Editing a nanobody against a bdelloid ENT domain-containing protein

The target is an ENT domain-containing protein from Bdelloidea, possibly a single domain of it: MSSRRRQKRAQLRAMESLAYSSTLSYLRAHNDYDQDAKQIIEHLRSLLHISSHRHLAELKRIINDEELERLVSLKHLGESHLKQKWIELEEKEGDEDNKINTSVNNSTTTRKKFKGT

The starting binder is a nanobody, numbered sequentially along its chain: QVQLVESGGGSVQAGGSLRLSCAASGSTSIINRLGWFRQAPGKEREGVAALVIIFDYTYYANSVKGRFTVSLDNAKNTVYLQMNSLKPEDTALYYCAAAPSIRSGLLRPSNYDYWGQGTQVTVSA

Predicted structure:
Amino acid sequence: MSSRRRQKRAQLRAMESLAYSSTLSYLRAHNDYDQDAKQIIEHLRSLLHISSHRHLAELKRIINDEELERLVSLKHLGESHLKQKWIELEEKEGDEDNKINTSVNNSTTTRKKFKGT
Amino acid sequence: QVQLVESGGGSVQAGGSLRLSCAASGSTSIINRLGWFRQAPGKEREGVAALVIIFDYTYYANSVKGRFTVSLDNAKNTVYLQMNSLKPEDTALYYCAAAPSIRSGLLRPSNYDYWGQGTQVTVSA
Repeated sequence: MSSRRRQKRAQLRAMESLAYSSTLSYLRAHNDYDQDAKQIIEHLRSLLHISSHRHLAELKRIINDEELERLVSLKHLGESHLKQKWIELEEKEGDEDNKINTSVNNSTTTRKKFKGT
Repeated sequence: QVQLVESGGGSVQAGGSLRLSCAASGSTSIINRLGWFRQAPGKEREGVAALVIIFDYTYYANSVKGRFTVSLDNAKNTVYLQMNSLKPEDTALYYCAAAPSIRSGLLRPSNYDYWGQGTQVTVSA
């Protein structure tokens, strides 16, 4: 019978590995980098306990993965415009949720409080 | 928008060492791949070494692996090729190349956008 602690450690390790692998796959497929992305990778290695051996293995995987390269090609042109539209759509969905649940917050400049509460 | 200037070439006897430099200027912040290529008389340009900057990932042609080392001084926008244990077969015009994107085929010349003028390396027996 394995301990609950061993099972929790294994589950956490699987989450850490998936997070790192997915982030590197995205950065490879996005194919549009700056210096901030390099620092993000460095911080992720520390946060997710990624060994140098694991890091090199992940780099070999993503650099040689032609399917990730094809994803960039399918998303060519307008990539930055598409991401901005995703953000705008999500903000519109949040505003609609607020109409249903909290109508008072839609008018923050005229909000009144009762005195002597 | 990116200019590359190689230096450090010269003549050396077999077994010797040379260090090539490639200074980058212009819109260098967009660059994420750097490569060293070489061309001997009568031969096609071939990839020697590459560096993917964001990942600090290096890749070498089999003929130079263990003898050549690519490195980057990001503060100086300068990439280096340290060449040790040089052989007469290493004689060639050496080029620095750069590109903004990450791609497979790190040693394929067609995958690079910006090129230097080259620096001659001559290794005598």

All structures and effects on binding here are computed predictions, not measurements.

With I102F and S104D, the binder is expected to bind much less tightly than the starting design, our baseline. Originally, I102 lies against target R28 and Y33, and S104 hydrogen-bonds to target E69. The mutant cannot be placed reliably, but aspartate would plausibly repel that glutamate.

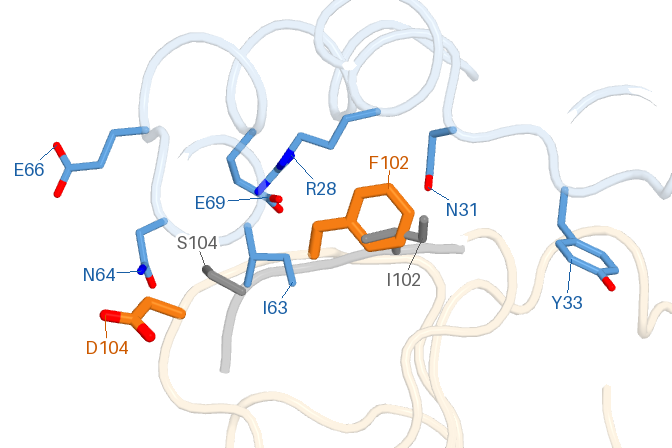
I102F and S104D near target R28, Y33 and E69, with old side chains gray, new ones orange and target residues blue. Throughout, dashed lines are the polar contacts of just the one model drawn; the description keeps to bonds found in a majority of the models.

With Y57L and R103D, predictions suggest far less avid binding. In the baseline, Y57 covers target L56, L59, K60 and I63, while R103 forms a salt bridge with target E69. No trustworthy complex emerges; either the lost ring or the reversed charge could be responsible.

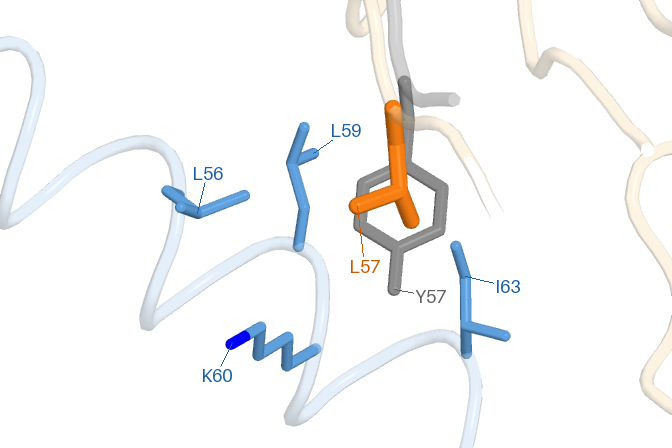
Y57L beside target L56, L59, K60 and I63.

The next mutant carries I53R and S101Q. Predicted affinity improves, and it becomes the baseline. I53 only grazes target K38, whereas R53 rests on target Y33. Glutamine turns a faint contact with target N31 into packing against N31 and V72, and binder D56 gains a salt bridge to target K38. Longer reach probably helps, though neither edit is tested alone.

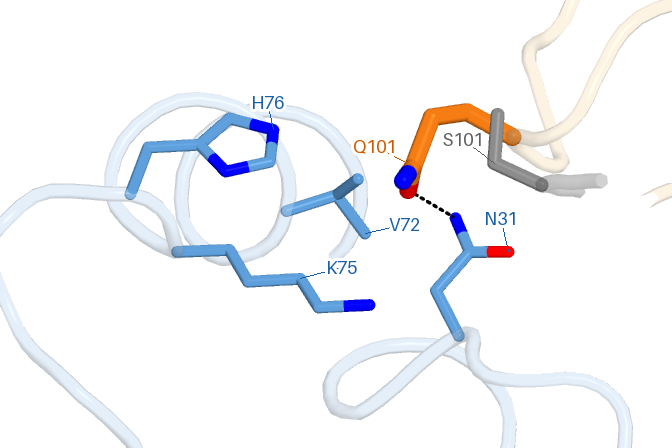
S101Q with target N31, V72, K75 and H76.

With R53H, I54V and Q101T, the binder is expected to bind less tightly. H53 trades packing on target Y33 for a backbone hydrogen bond with target K38. V54 keeps target Y33 but loses A37, and T101 only skims target N31 and H76. The shorter side chains seem to fill the surface less well.

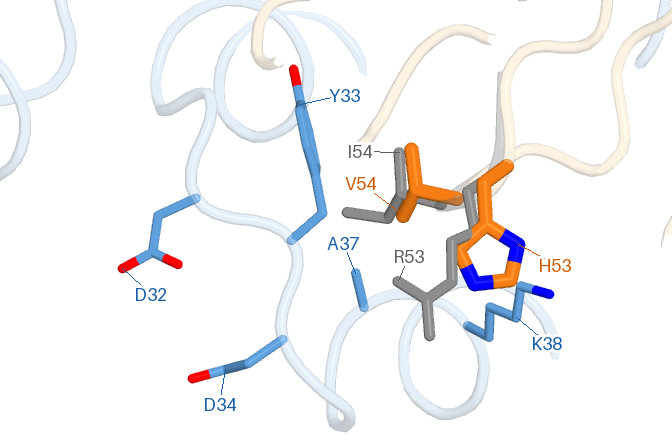
I54V and R53H near target Y33, A37 and K38.

With S29G and G105R, the modelled binder holds the target more avidly, and both edits join the baseline. Position 29 stays at the fringe of target Y33. G105 has no lasting contact, but R105 forms a salt bridge with target E66, a plausible though unisolated source of the gain. Binder F55 also picks up target I63.

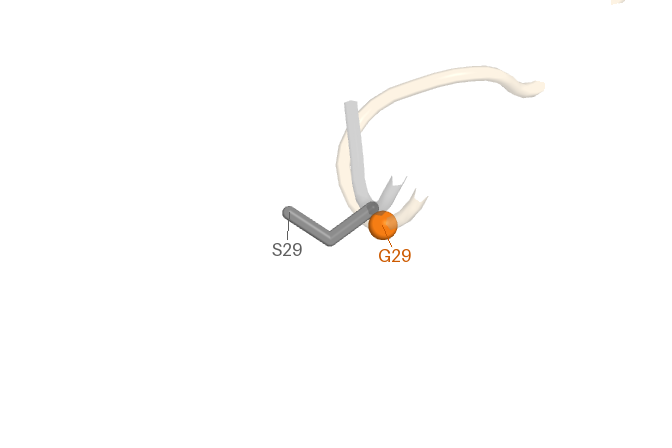
S29G, with no target residue near enough to draw.

Next come D56G and Y57F. Predicted affinity falls sharply. Glycine removes the salt bridge to target K38, while phenylalanine keeps the same packing partners as tyrosine. This points toward position 56, through lost charge or a looser backbone, although the missing hydroxyl may also matter.

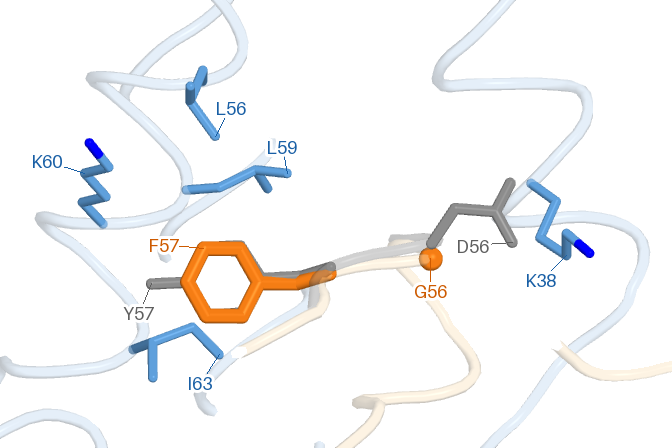
Y57F and D56G beside target K38, L56, L59, K60 and I63.

With N32Y, D56Y and Y57D, the binder is expected to bind far less tightly. The edits replace a neighbor of target Y33, remove the acid paired with target K38, and put a charge where a ring covers the target's leucines. The new arrangement is uncertain, but burying aspartate there would probably be costly.

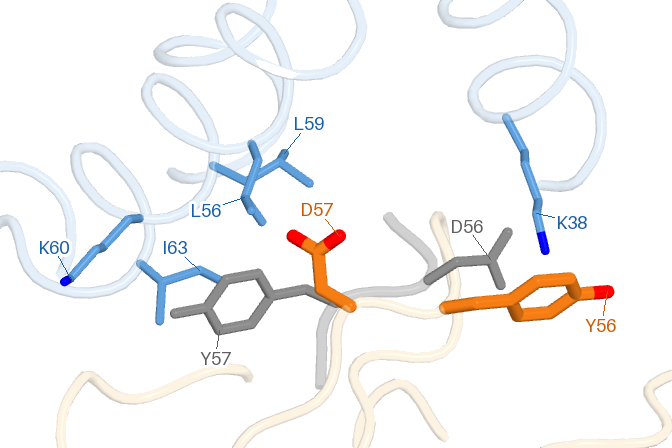
Y57D and D56Y overlaid on the baseline pose, near target K38, L56 and L59.

With R53P and F55L, binding is predicted to be much less avid. Proline gives up contact with target Y33 and a backbone hydrogen bond with target K38. Leucine keeps target L59 and I63 and meets Y33, but no longer reaches L27, I41 or I62, suggesting an underfilled hydrophobic pocket. Contacts also shift in the binder's CDR3 loop.

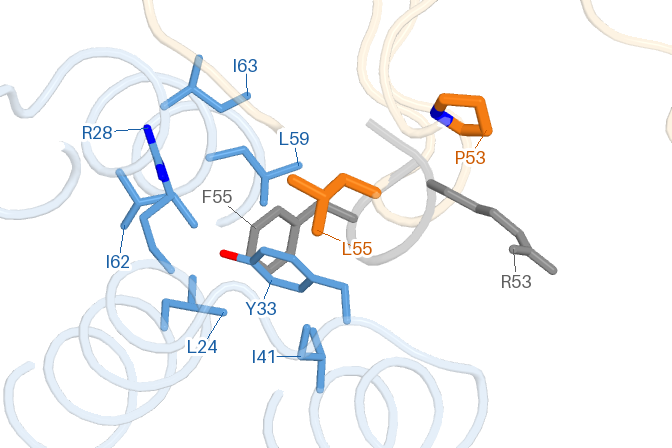
F55L and R53P among target Y33, I41, L59, I62 and I63.

Another mutant combines P100V, I102L and R103S. Computed affinity drops. Position 100 remains marginal, and L102 still lies against target R28 and N31 but loses the backbone hydrogen bond with R28. S103 offers target E69 a hydrogen bond in place of packing and a salt bridge. Binder R105 also loses target E66, so weaker charge attraction may contribute.

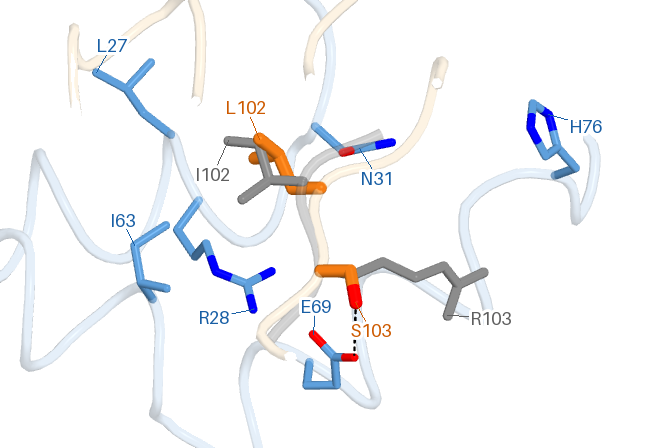
I102L and R103S near target R28, N31 and E69.

With F55I and S104N, the binder is expected to bind much less tightly. In the baseline, F55 fills the hydrophobic pocket and S104 hydrogen-bonds to target E69. The mutant has no dependable placement, so we can only infer that branched isoleucine may substitute poorly for a flat ring.

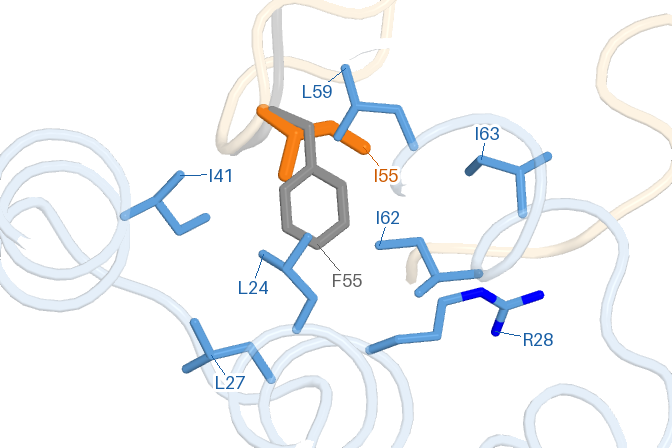
F55I among target L27, I41, L59 and I62.

With N32L and Q101S, predictions point to less avid binding. L32 extends its contact from target Y33 to N31 and D32. Serine, however, loses glutamine's hydrogen bond to target H76 and only brushes N31, and the bridge from binder R105 to target E66 disappears. These losses apparently outweigh the added packing.

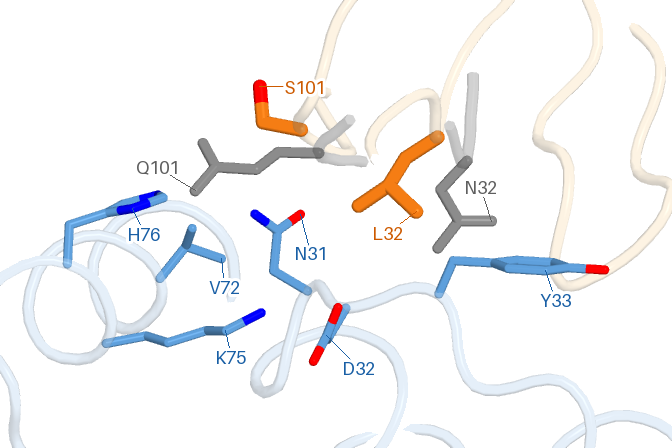
N32L and Q101S with target N31, D32, Y33 and H76.

Now consider F55S and L106M. Predicted affinity is far lower. The edits replace the ring in the pocket and a leucine that leans on target I63. The new contacts cannot be assigned, but small, polar serine seems ill suited to a nonpolar cavity.

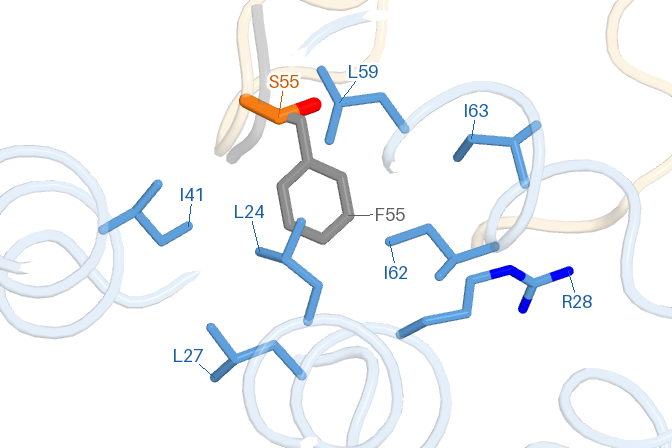
F55S overlaid on the baseline pose, among target L27, I41, L59 and I62.

With I54E and P100A, the binder is expected to bind far less tightly. I54 sits against target Y33, whereas glutamate makes only glancing contacts, perhaps because its charge favors water. A100 gains a backbone hydrogen bond with target N31, but binder N32, F55 and Q101 lose packing against target Y33, I63 and N31, respectively.

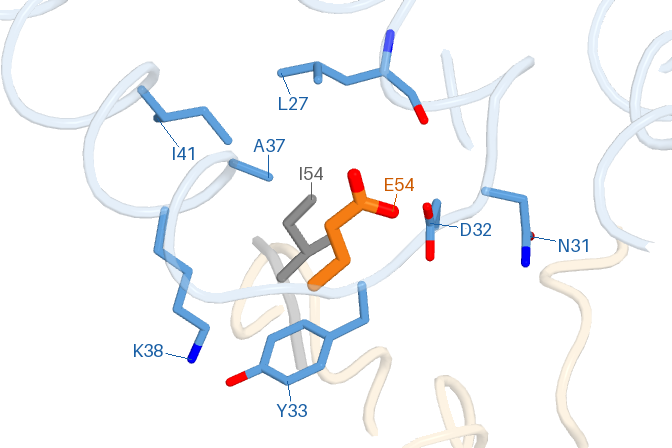
I54E near target D32, Y33, A37 and K38.

With F55L and S104R, modelled binding is much less avid. Leucine again loses target L27, I41 and I62. R104 adds contacts with target N64 and E66, but of its hydrogen bonds to E69 only the backbone one remains. A repeated loss with a different accompanying edit strengthens the case for phenylalanine at 55.

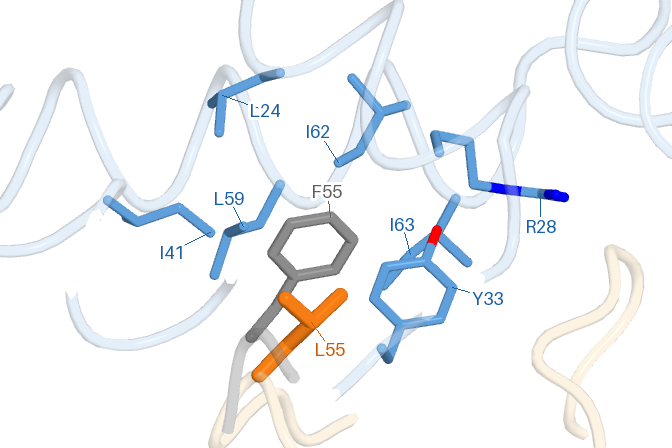
F55L beside target I41, L59, I62 and I63.

The next mutant has F55S, D56E and Y57R. Computed affinity falls steeply. Glutamate preserves the charge that pairs with target K38, but both rings facing the target's hydrophobic surface are gone. That loss is a likely cause, though no reliable complex is available to check.

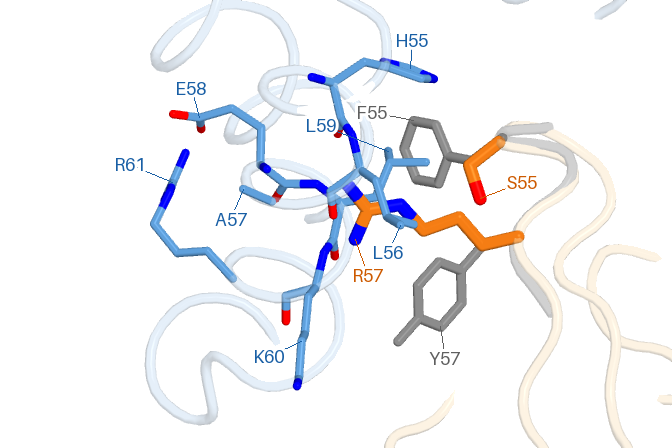
F55S and Y57R overlaid on the baseline pose, near target L56, L59 and K60.

With I30S, R33M and R103K, the binder is expected to bind more tightly, and this mutant becomes the baseline. S30 newly grazes target Y33, while binder position 33 makes no lasting contact before or after. K103 lies against target E69 without arginine's salt bridge, and binder R105 loses its bridge to target E66. Binder Q101 gains packing on target H76, but the contacts do not clearly explain the improvement.

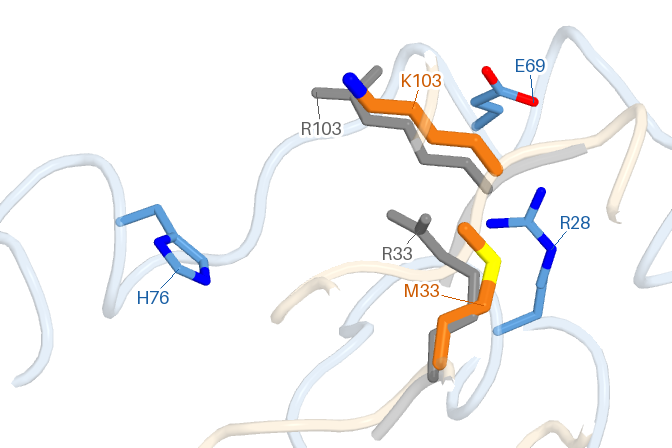
R103K and R33M with target R28, E69 and H76.

With I31W, Q101N and I102W, binding is predicted to be far less avid. Position 31 stays peripheral, and N101 keeps target N31 and H76. W102 reaches target I63 but loses the backbone hydrogen bond with target R28, while binder I54 and F55 lose target A37 and R28, respectively. The bulky ring may be displacing its neighbors.

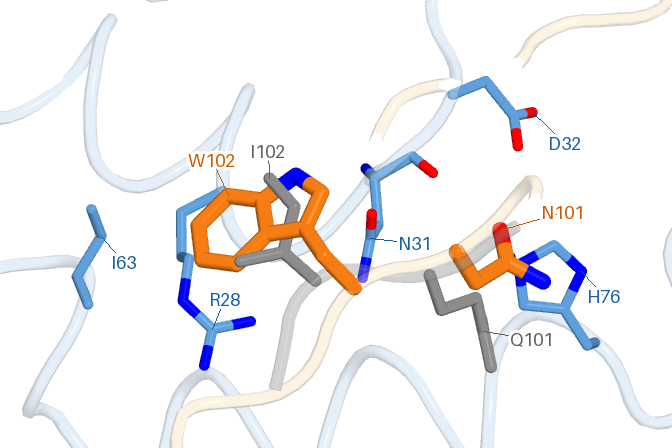
I102W and Q101N near target R28, N31, I63 and H76.

The best design carries S29G, I30S, R33M, I53R, S101Q, R103K and G105R. It is predicted to bind far better than the start, with moderate confidence in its modelled interface: QVQLVESGGGSVQAGGSLRLSCAASGSTGSINMLGWFRQAPGKEREGVAALVRIFDYTYYANSVKGRFTVSLDNAKNTVYLQMNSLKPEDTALYYCAAAPQIKSRLLRPSNYDYWGQGTQVTVSA

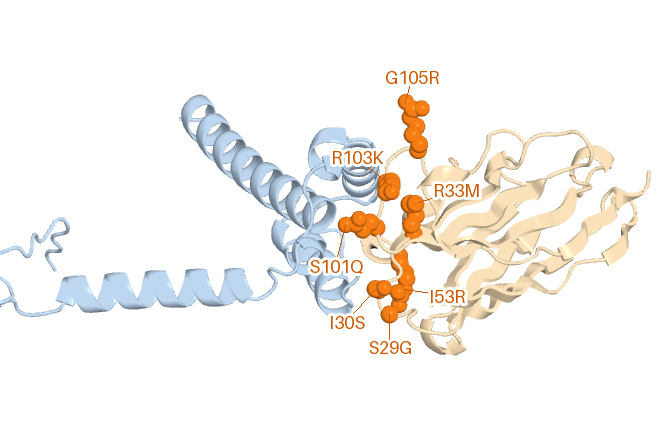
The whole complex, with the target pale blue, the binder pale orange and side chains changed from the start as orange spheres.

Because the edits come in groups, lessons about single positions remain inferences. The predictions favor a hydrophobic core in the binder's CDR2 loop: F55 in the pocket of target L27, I41, L59 and I62, aromatic Y57 across target L56, L59, K60 and I63, and I54 against target Y33 and A37. Beside these, they favor acidic D56 opposite target K38 and long R53 on target Y33.

In CDR3, they favor glutamine at 101 reaching target N31 and H76, a moderately sized nonpolar residue such as isoleucine at 102 beside target R28, and a basic residue at 103 with serine at 104 facing target E69. They disfavor losing the ring at 55, adding charge at 54 or 57, placing bulky aromatics at 102, and bringing acids near target E69.